Scientist: The target is a bacterial cytochrome c553, possibly just one domain of it: MKRNHLIPYAAALLIGALHAPLHAETLAERAAPCLACHGENGQSETPEVPSLGGQPAPYLLIQLYLFREKQRTQEIMNDQTKGFTDDDLRNFSDFVAKLPPPQAAADGADAGRIERAKVLITQHRCNACHNLDLSGKENVPRIAAQREDYLVKTMREYKNNTRHGYEATMAEVLNPVTDEQIVDLAYYIARFK

The starting binder is a nanobody, numbered sequentially along its chain: EVQLVESGGGLVQTGDSLRLSCAASGSDSLIFEWAWFRQAPGKQRELVARVNIWGSTEYADFAKVRFTISRDTAKQTVYLQMSSLRPEDTAVYYCAVKVLSRTYWGQGTQVTVSS

In silico complex, binder last:
């Protein structure tokens, strides 16, 4: 008798707790696959996968759009975004933008490389668009404390025109910048506090 | 959501210059691309120039030398500077903006270039 009362009551509570509108995935639940690669707290631990914490929402929206439309090519991101509606792009970009900014790389700092990179930032006016603290704004990304390997990869993509046509300004800025200088820039920016 | 208001059209003579303006209103939309199109009587609407959110531009062949697209992001306004106008430039000029998958169109402004 107690078991029959508990079973119907417990089943109703379990069904009620899991209720029929379980269909309604929260934005956080739908974002979970994103964070598996990009980092739960906005900091990526996956090689060449960017940290997304602290990114401006407009920048994220544009990148999700470009991936969905295959105007920015990366097979995994193109596949992940191909089914997103315009509302999905807005909602995911807003959600991810609220994640905390990544922490700078913790390894020791080579003073010579840092000094060369600081000169390059001033010479090429990187902080005119990315802000003095390299935090980005609007459609210009945060780059401060981004993964070093990702920074190298993306700057090379701009320089080699494999990520161009929709971010022509970055391609133009990086045209006179040598590959060795890209490596020094990425080293410094990844350790920017 | 996005409303577009073109201005600056009118009647001009061959060789004149004219500046078209298009102001966008709509509080929260990120505009991915601004464009000018034109449609002459009896012809299909054709691209004149476009500029995307990063400043990259594209011009139709007839516009490359004589027309310049520019924008003022603070005013949410795009411009088309037209110089050395010719009678074949006579058309209704339309402003268009792209917000994600949506394209919004202005009502158009008439440009008439007399001989």
């Amino acid at each position: 008798m107690k078991r029959n009362h508990l079973i119907p009551y417990a089943a109703a509570l379990l069904i009620g707790a899991l209720h029929a509108p379980l269909h309604a995935e929260t934005l956080a639940e739908r974002a979970a696959p994103c964070l598996a690669c990009h980092g739960e707290n906005g900091q990526s631990e996956t090689p060449e996968v960017p940290s997304l914490g602290g990114q401006p929402a407009p920048y994220l929206l544009i990148q999700l759009y470009l991936f969905r439309e295959k105007q920015r090519t990366q097979e995994i991101m193109n596949d992940q975004t191909k089914g997103f509606t315009d509302d999905d792009l807005r909602n995911f970009s807003d959600f991810v933008a609220k994640l905390p900014p990544p922490q700078a790389a913790a390894d020791g700092a080579d003073a010579g490389r840092i000094e060369r990179a600081k000169v390059l930032i001033t010479q090429h006016r990187c902080n005119a668009c990315h802000n003095l603290d390299l935090s980005g704004k609007e459609n210009v990304p945060r780059i401060a404390a981004q993964r070093e390997d990702y920074l190298v990869k993306t700057m090379r993509e701009y320089k080699n025109n494999t990520r161009h046509g929709y971010e022509a300004t970055m391609a133009e800025v990086l045209n006179p910048v040598t590959d060795e200088q890209i490596v020094d820039l990425a080293y410094y920016i990844a350790r920017f506090k | 959501e996005v409303q577009l208001v073109e201005s600056g059209g009118g009647l001009v003579q061959t060789g004149d210059s004219l500046r078209l303006s298009c102001a966008a209103s709509g509080s929260d939309s990120l505009i991915f691309e601004w464009a000018w199109f034109r449609q002459a009587p009896g012809k299909q609407r054709e691209l004149v120039a476009r500029v995307n959110i990063w400043g990259s531009t594209e011009y139709a062949d007839f516009a490359k030398v004589r027309f310049t697209i520019s924008r003022d992001t603070a005013k949410q306004t795009v411009y088309l500077q037209m110089s050395s106008l010719r009678p074949e430039d006579t058309a209704v000029y339309y402003c268009a903006v792209k917000v994600l998958s949506r394209t919004y169109w202005g009502q158009g402004t008439q440009v008439t270039v007399s001989s």

What is the site like?

Colleague: The target's helices supply hydrophobic Pro58, Leu61, Ile62, Tyr65, Leu66 and Leu89, alongside charged Arg68, Asp86 and Arg90. Its loops add Gln71, Glu138, Asn139 and the stretch from His164 to Ala168. The starting nanobody has no reliable placement. Every structure and binding effect we discuss is computed, not measured.

Scientist: The first step is Leu100→His in the binder's CDR3, where no contacts can be assigned yet. What happens?

Colleague: Predicted affinity falls. The placement is still uncertain, so contacts cannot explain why, and the starting design remains the current lead.

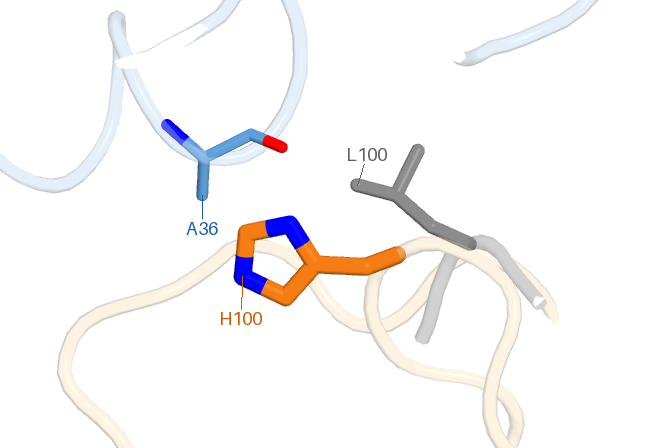
Leu100→His near target Ala36, with the old binder overlaid on the new pose; close-ups show the old side chain gray, the new one orange and target residues blue. Dashes in these pictures mark polar contacts in a single prediction; only those that persist from model to model count as bonds in the text.

Scientist: And Leu30→Tyr in CDR1, also without known contacts?

Colleague: Predicted affinity rises sharply, and this becomes the current lead. The binder now has a defined pose, with Tyr30 against the target's Pro58, Ile62, Asn139 and Tyr166, hydrogen bonding to Glu138 and the Asn139 backbone. A ring tipped with a hydroxyl probably suits this spot, where hydrophobic surface meets a polar loop.

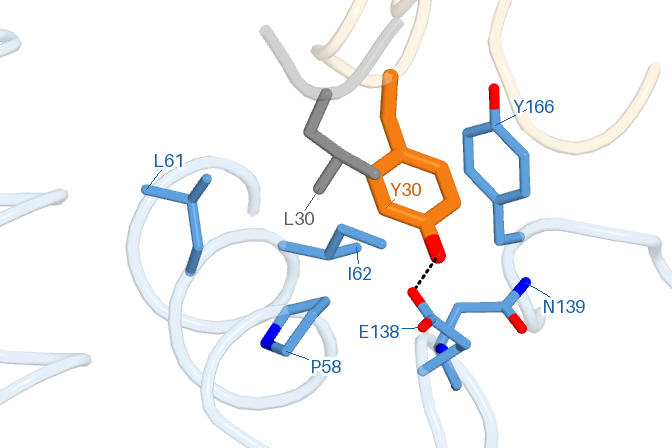
Leu30→Tyr with target Pro58, Ile62, Glu138, Asn139 and Tyr166.

Scientist: In CDR2, Ile53 rests on the target's Leu66 and Tyr166. What does Ile53→Val do?

Colleague: It is predicted to weaken binding, so Ile53 stays. The pose shifts, leaving valine only grazing Ile62 and Asn139. Binder Tyr30 and Ile31 lose their contacts with Tyr166, and Tyr30 swaps its Glu138 hydrogen bond for one to Asn139. Binder Phe32 picks up Leu61 and Trp54 picks up Tyr166, apparently without compensating. Valine may be too short for the original patch.

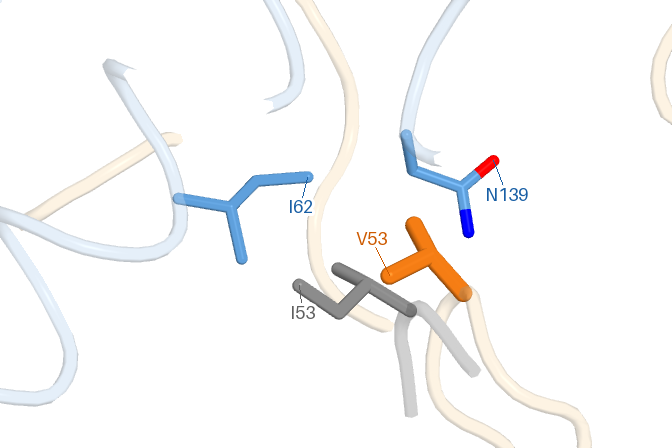
Ile53→Val with target Ile62 and Asn139, the old binder overlaid on the new pose.

Scientist: Binder Leu100 now lies against the target's Leu61, Tyr65 and Asp86. How about Leu100→Tyr?

Colleague: That is expected to reduce affinity greatly, and leucine is kept. No dependable pose remains. Perhaps a long, rigid ring cannot settle against these helices as leucine does.

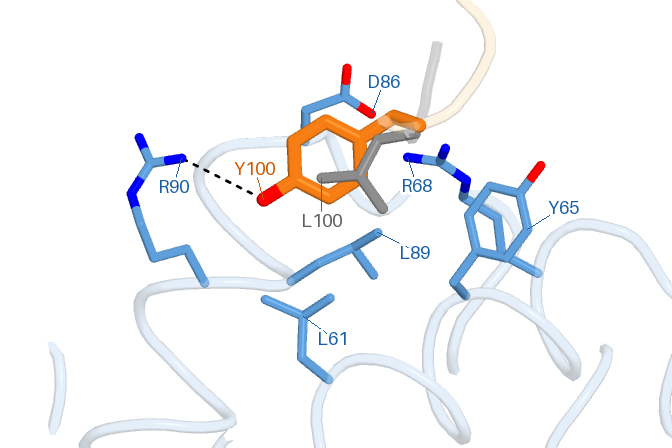
Leu100→Tyr with target Leu61, Tyr65, Asp86 and Arg90.

Scientist: Back to Ile53, on Leu66 and Tyr166. What about Ile53→Leu?

Colleague: Predicted affinity is higher, and Leu53 joins the current lead. It keeps both partners, adds the target's Tyr65, and forms a backbone-to-backbone hydrogen bond with Glu167. Moving the branch one carbon outward probably improves the fit and lets the main chain approach the target loop.

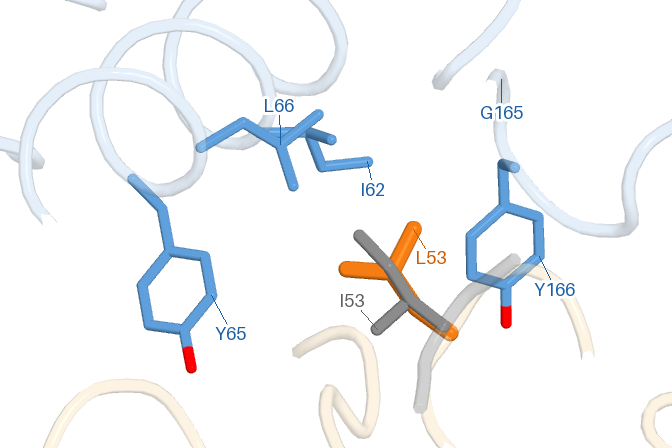
Ile53→Leu with target Tyr65, Leu66 and Tyr166.

Scientist: In this lead, Leu100 touches Leu61, Tyr65, Asp86 and Arg90. What follows from Leu100→Glu?

Colleague: Predicted affinity falls steeply, so the mutation is dropped. The binder can no longer be placed with confidence. Although Arg90 offers a positive charge, a carboxylate here would likely sit against hydrophobic surface and near the negative Asp86.

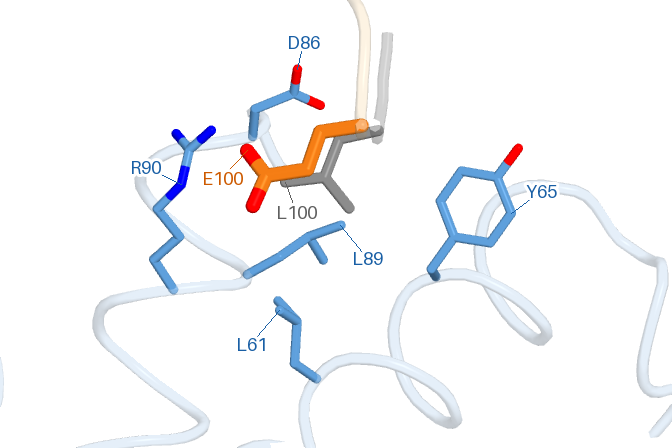
Leu100→Glu overlaid on the earlier pose, with target Leu61, Tyr65, Asp86 and Arg90.

Scientist: Trp54 in CDR2 contacts the target's Gln71 and His164. How does Trp54→Phe fare?

Colleague: It is predicted to destabilize the complex substantially, and tryptophan stays. Phenylalanine lies instead against Leu66, Gly165, Tyr166 and Glu167. Leaving the old partners may matter, but the contacts alone don't account for so large a loss.

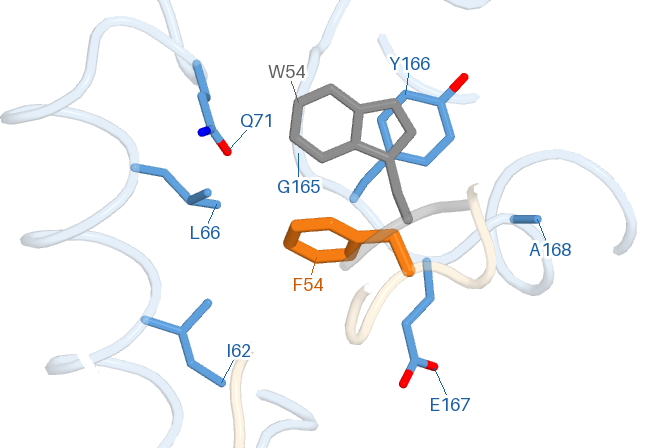
Trp54→Phe with target Leu66, Gln71, Gly165, Tyr166 and Glu167.

Scientist: Ser101 in CDR3 hydrogen bonds to the target's Arg68 and Asp86, and its backbone also bonds to Asp86. What about Ser101→Gly?

Colleague: Predicted affinity is far lower, so serine is retained. The pose becomes uncertain. Glycine has no hydroxyl for the side-chain bonds, and its flexibility may also loosen the loop.

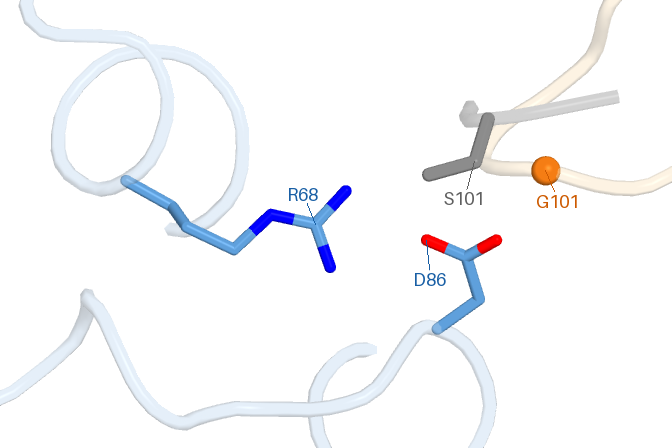
Ser101→Gly with target Arg68 and Asp86.

Scientist: And Ser101→Val, at that same contact with Arg68 and Asp86?

Colleague: This is predicted to weaken binding severely and is not carried forward. Again there is no reliable placement. Valine would put methyl groups between charged residues while offering no side-chain hydrogen bond.

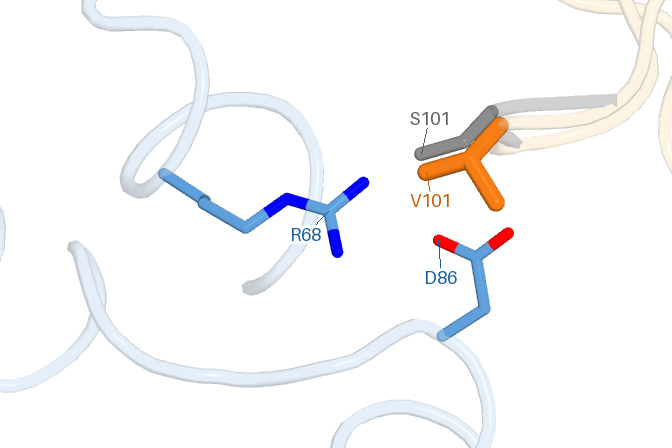
Ser101→Val overlaid on the earlier pose, with target Arg68 and Asp86.

Scientist: What if serine's bonds to Arg68 and Asp86 are left to an amide, with Ser101→Asn?

Colleague: Predicted affinity falls a long way, and Ser101 stays. The binding position is unresolved here too. Asparagine can donate and accept hydrogen bonds, so polarity seems insufficient; serine's short reach probably matters as well.

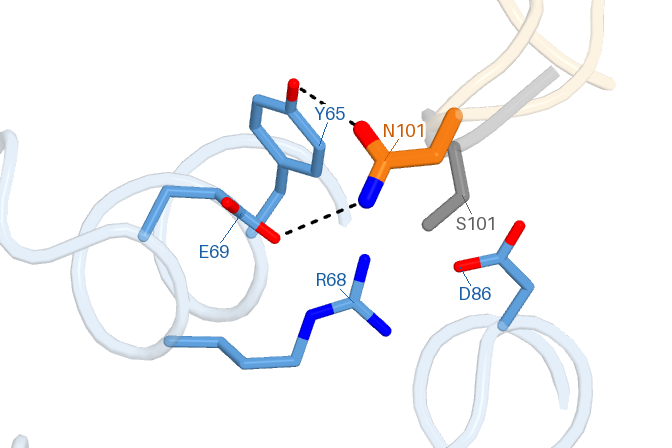
Ser101→Asn with target Tyr65, Arg68, Glu69 and Asp86.

Scientist: Its neighbor in the binder, Arg102, only brushes Asp86. What does Arg102→Lys do?

Colleague: Predicted affinity is essentially unchanged, and the current lead keeps arginine. Lysine makes the same marginal contact. The position seems peripheral, though this swap preserves the positive charge and so doesn't test its importance.

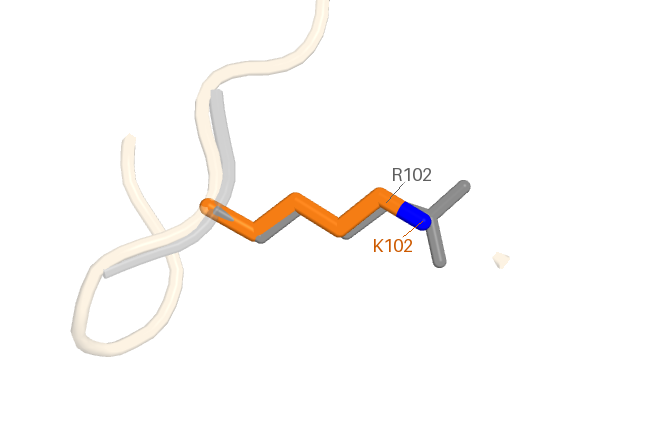
Arg102→Lys, with no target residue close enough to be drawn.

Scientist: Ser29 in CDR1 has no consistent contact with the target. How about Ser29→Glu?

Colleague: That is expected to enhance affinity, and Glu29 enters the current lead. It forms a salt bridge with the target's Arg90, while binder Tyr30 loses touch with Pro58. The longer, acidic side chain presumably reaches a charge that serine could not.

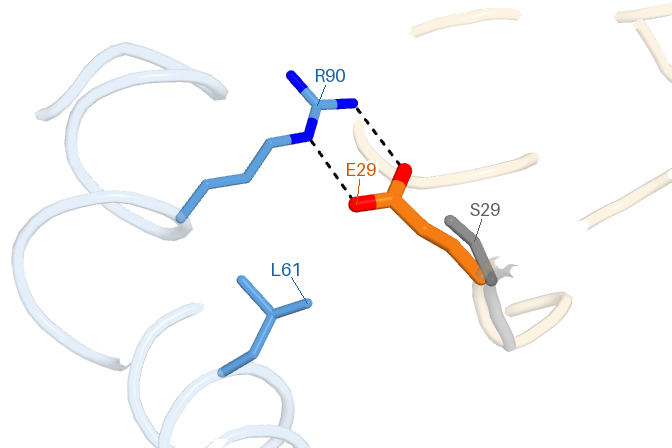
Ser29→Glu with target Leu61 and Arg90.

Scientist: Trp54 now touches Gln71, His164 and Glu167. What happens with Trp54→Val?

Colleague: Predicted affinity stays about level, so tryptophan remains. Valine contacts Leu66 and His164. The binder's Asn52 now meets the target's Gln71, and the binder's Arg71 hydrogen bonds to the Tyr166 backbone, while Leu53 loses its backbone bond to Glu167. These gains and losses may cancel; a large ring does not appear essential.

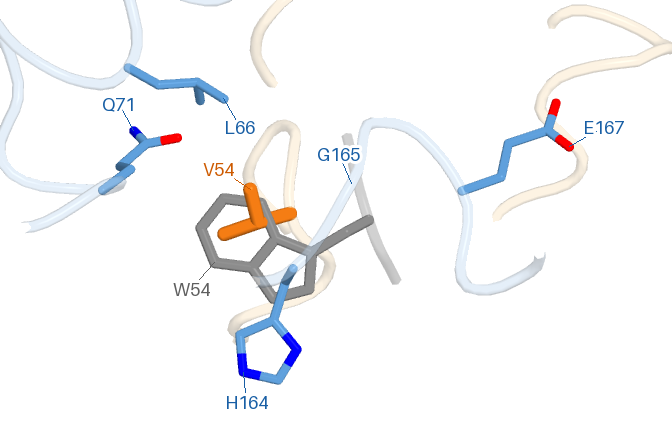
Trp54→Val with target Leu66, Gln71, His164 and Glu167.

Scientist: In the current lead, Leu100 sits on Tyr65 and Asp86. What about Leu100→Phe?

Colleague: Predicted affinity is much lower, and the lead is unchanged. Phenylalanine keeps those partners and reaches Leu61, Leu89 and Arg90, but binder Phe32 comes off the target's Ile62. The ring may gain its contacts by disturbing the neighboring fit, so touching more residues need not help.

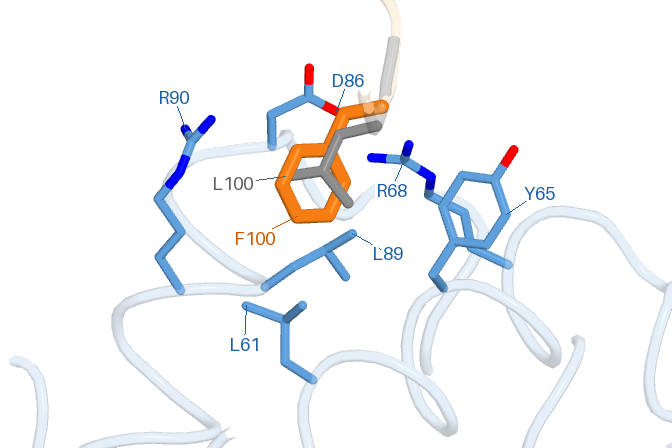
Leu100→Phe with target Leu61, Tyr65, Asp86, Leu89 and Arg90.

Scientist: And Leu100→Ile, against the same Tyr65 and Asp86?

Colleague: It is predicted to destabilize the complex greatly, so leucine stays. No trustworthy pose emerges. Isoleucine matches leucine in size and hydrophobicity but branches next to the backbone, which suggests that this spot selects for shape.

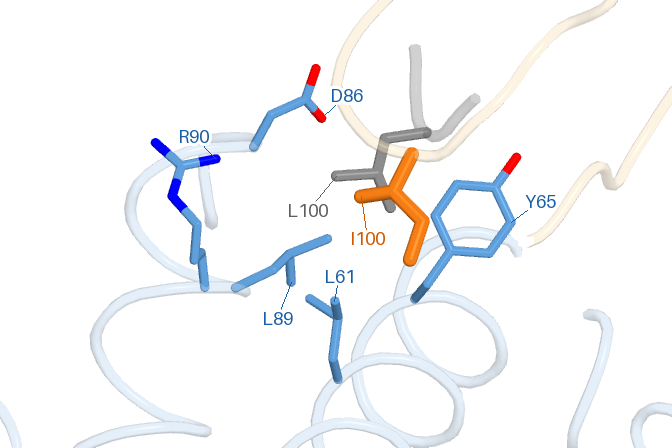
Leu100→Ile with target Leu61, Tyr65, Asp86 and Leu89.

Scientist: How does Trp54→Phe behave with Glu29 present, when tryptophan contacts Gln71, His164 and Glu167?

Colleague: Predicted affinity falls, though less steeply than before, and Trp54 is kept. Phenylalanine touches Leu66, Gln71, His164 and Gly165 and makes a backbone-to-backbone hydrogen bond with Ala168. Binder Tyr30 regains Pro58 and adds a bond to Asn139. Neither these contacts nor size explain the loss, since the smaller valine is tolerated.

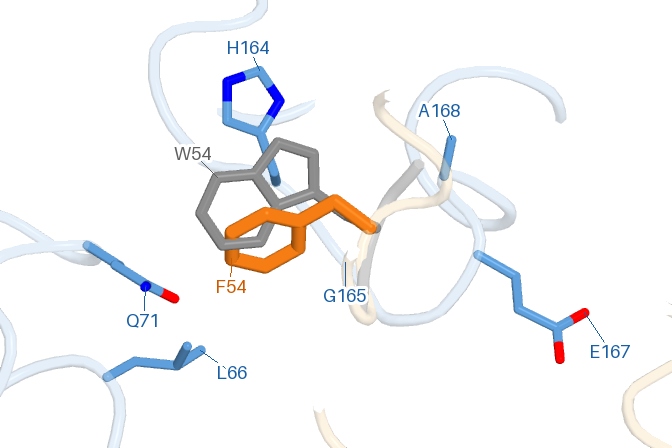
Trp54→Phe with target Leu66, Gln71, His164, Gly165 and Ala168.

Scientist: Leu53 lies on Leu66 and Tyr166, with its backbone bonded to Glu167. What does Leu53→Phe do?

Colleague: It is expected to reduce affinity sharply, and leucine is retained. Phenylalanine contacts Ile62 and Tyr166, giving up Leu66 and the backbone bond. The ring is probably too bulky to sit where leucine does.

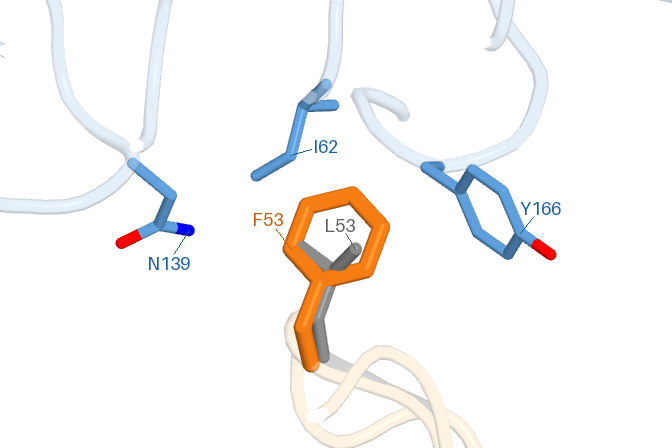
Leu53→Phe with target Ile62, Asn139 and Tyr166, the old binder overlaid on the new pose.

Scientist: Ser101 still bonds to Arg68 and Asp86. What about Ser101→Lys?

Colleague: This is predicted to weaken binding greatly, so serine stays. The placement becomes unreliable. Lysine could in principle pair with Asp86, but it is long and would bring positive charge near Arg68. Like the other replacements, it lacks the compact hydroxyl that seems to serve both partners.

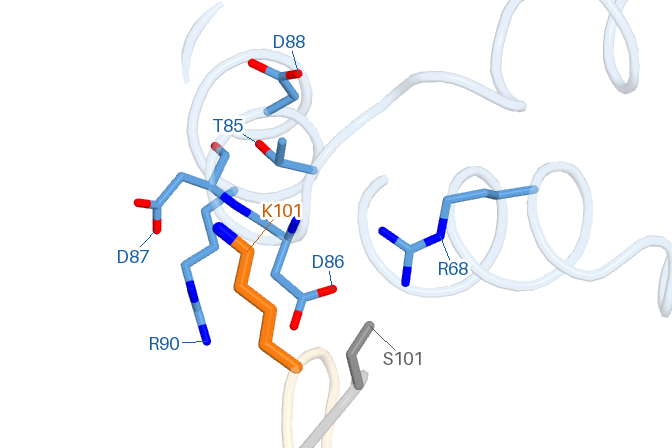
Ser101→Lys overlaid on the earlier pose, with target Arg68, Asp86, Asp87 and Asp88.

Scientist: Which design comes out best overall?

Colleague: The one carrying Ser29→Glu + Leu30→Tyr + Ile53→Leu. Its predicted affinity is far higher than at the start, although the modelled interface is only moderately certain. Its sequence is: EVQLVESGGGLVQTGDSLRLSCAASGSDEYIFEWAWFRQAPGKQRELVARVNLWGSTEYADFAKVRFTISRDTAKQTVYLQMSSLRPEDTAVYYCAVKVLSRTYWGQGTQVTVSS

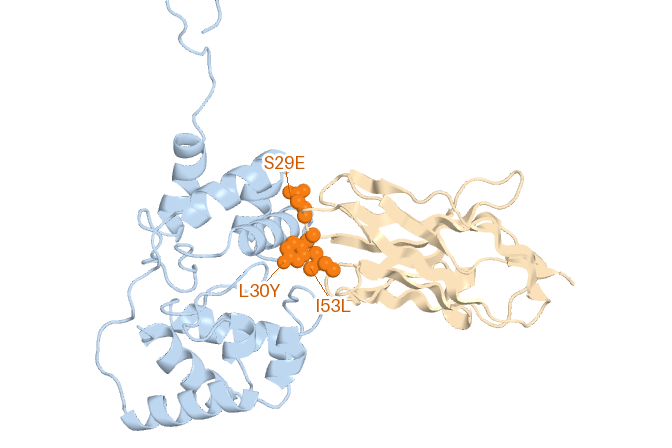
The whole final complex, with the target pale blue, the binder pale orange and side chains that differ from the start as orange spheres.

Scientist: So what does this target want from a binder?

Colleague: In CDR1, the predictions favor tyrosine at 30, packed against the target's Ile62, Asn139 and Tyr166 and bonded to the Asn139 backbone, and an acidic residue at 29 to pair with Arg90. Binder Phe32 covers Ile62 and Tyr65, and framework Thr73 bonds to Glu167, though neither is tested by mutation.

In CDR2, they favor leucine at 53, on Leu66 and Tyr166 with a backbone bond to Glu167. Isoleucine does less well, and valine and phenylalanine both lose Leu66. Position 54, beside the His164 loop, accepts tryptophan or valine but disfavors phenylalanine.

In CDR3, they favor leucine at 100, against Tyr65 and Asp86, and serine at 101, bridging Arg68 and Asp86, while 102 takes arginine or lysine. They argue against rings, a negative charge or branching beside the backbone at 100, and against removing or replacing the small hydroxyl side chain at 101. Across these positions, the predictions reward a close match in shape and chemistry over added bulk.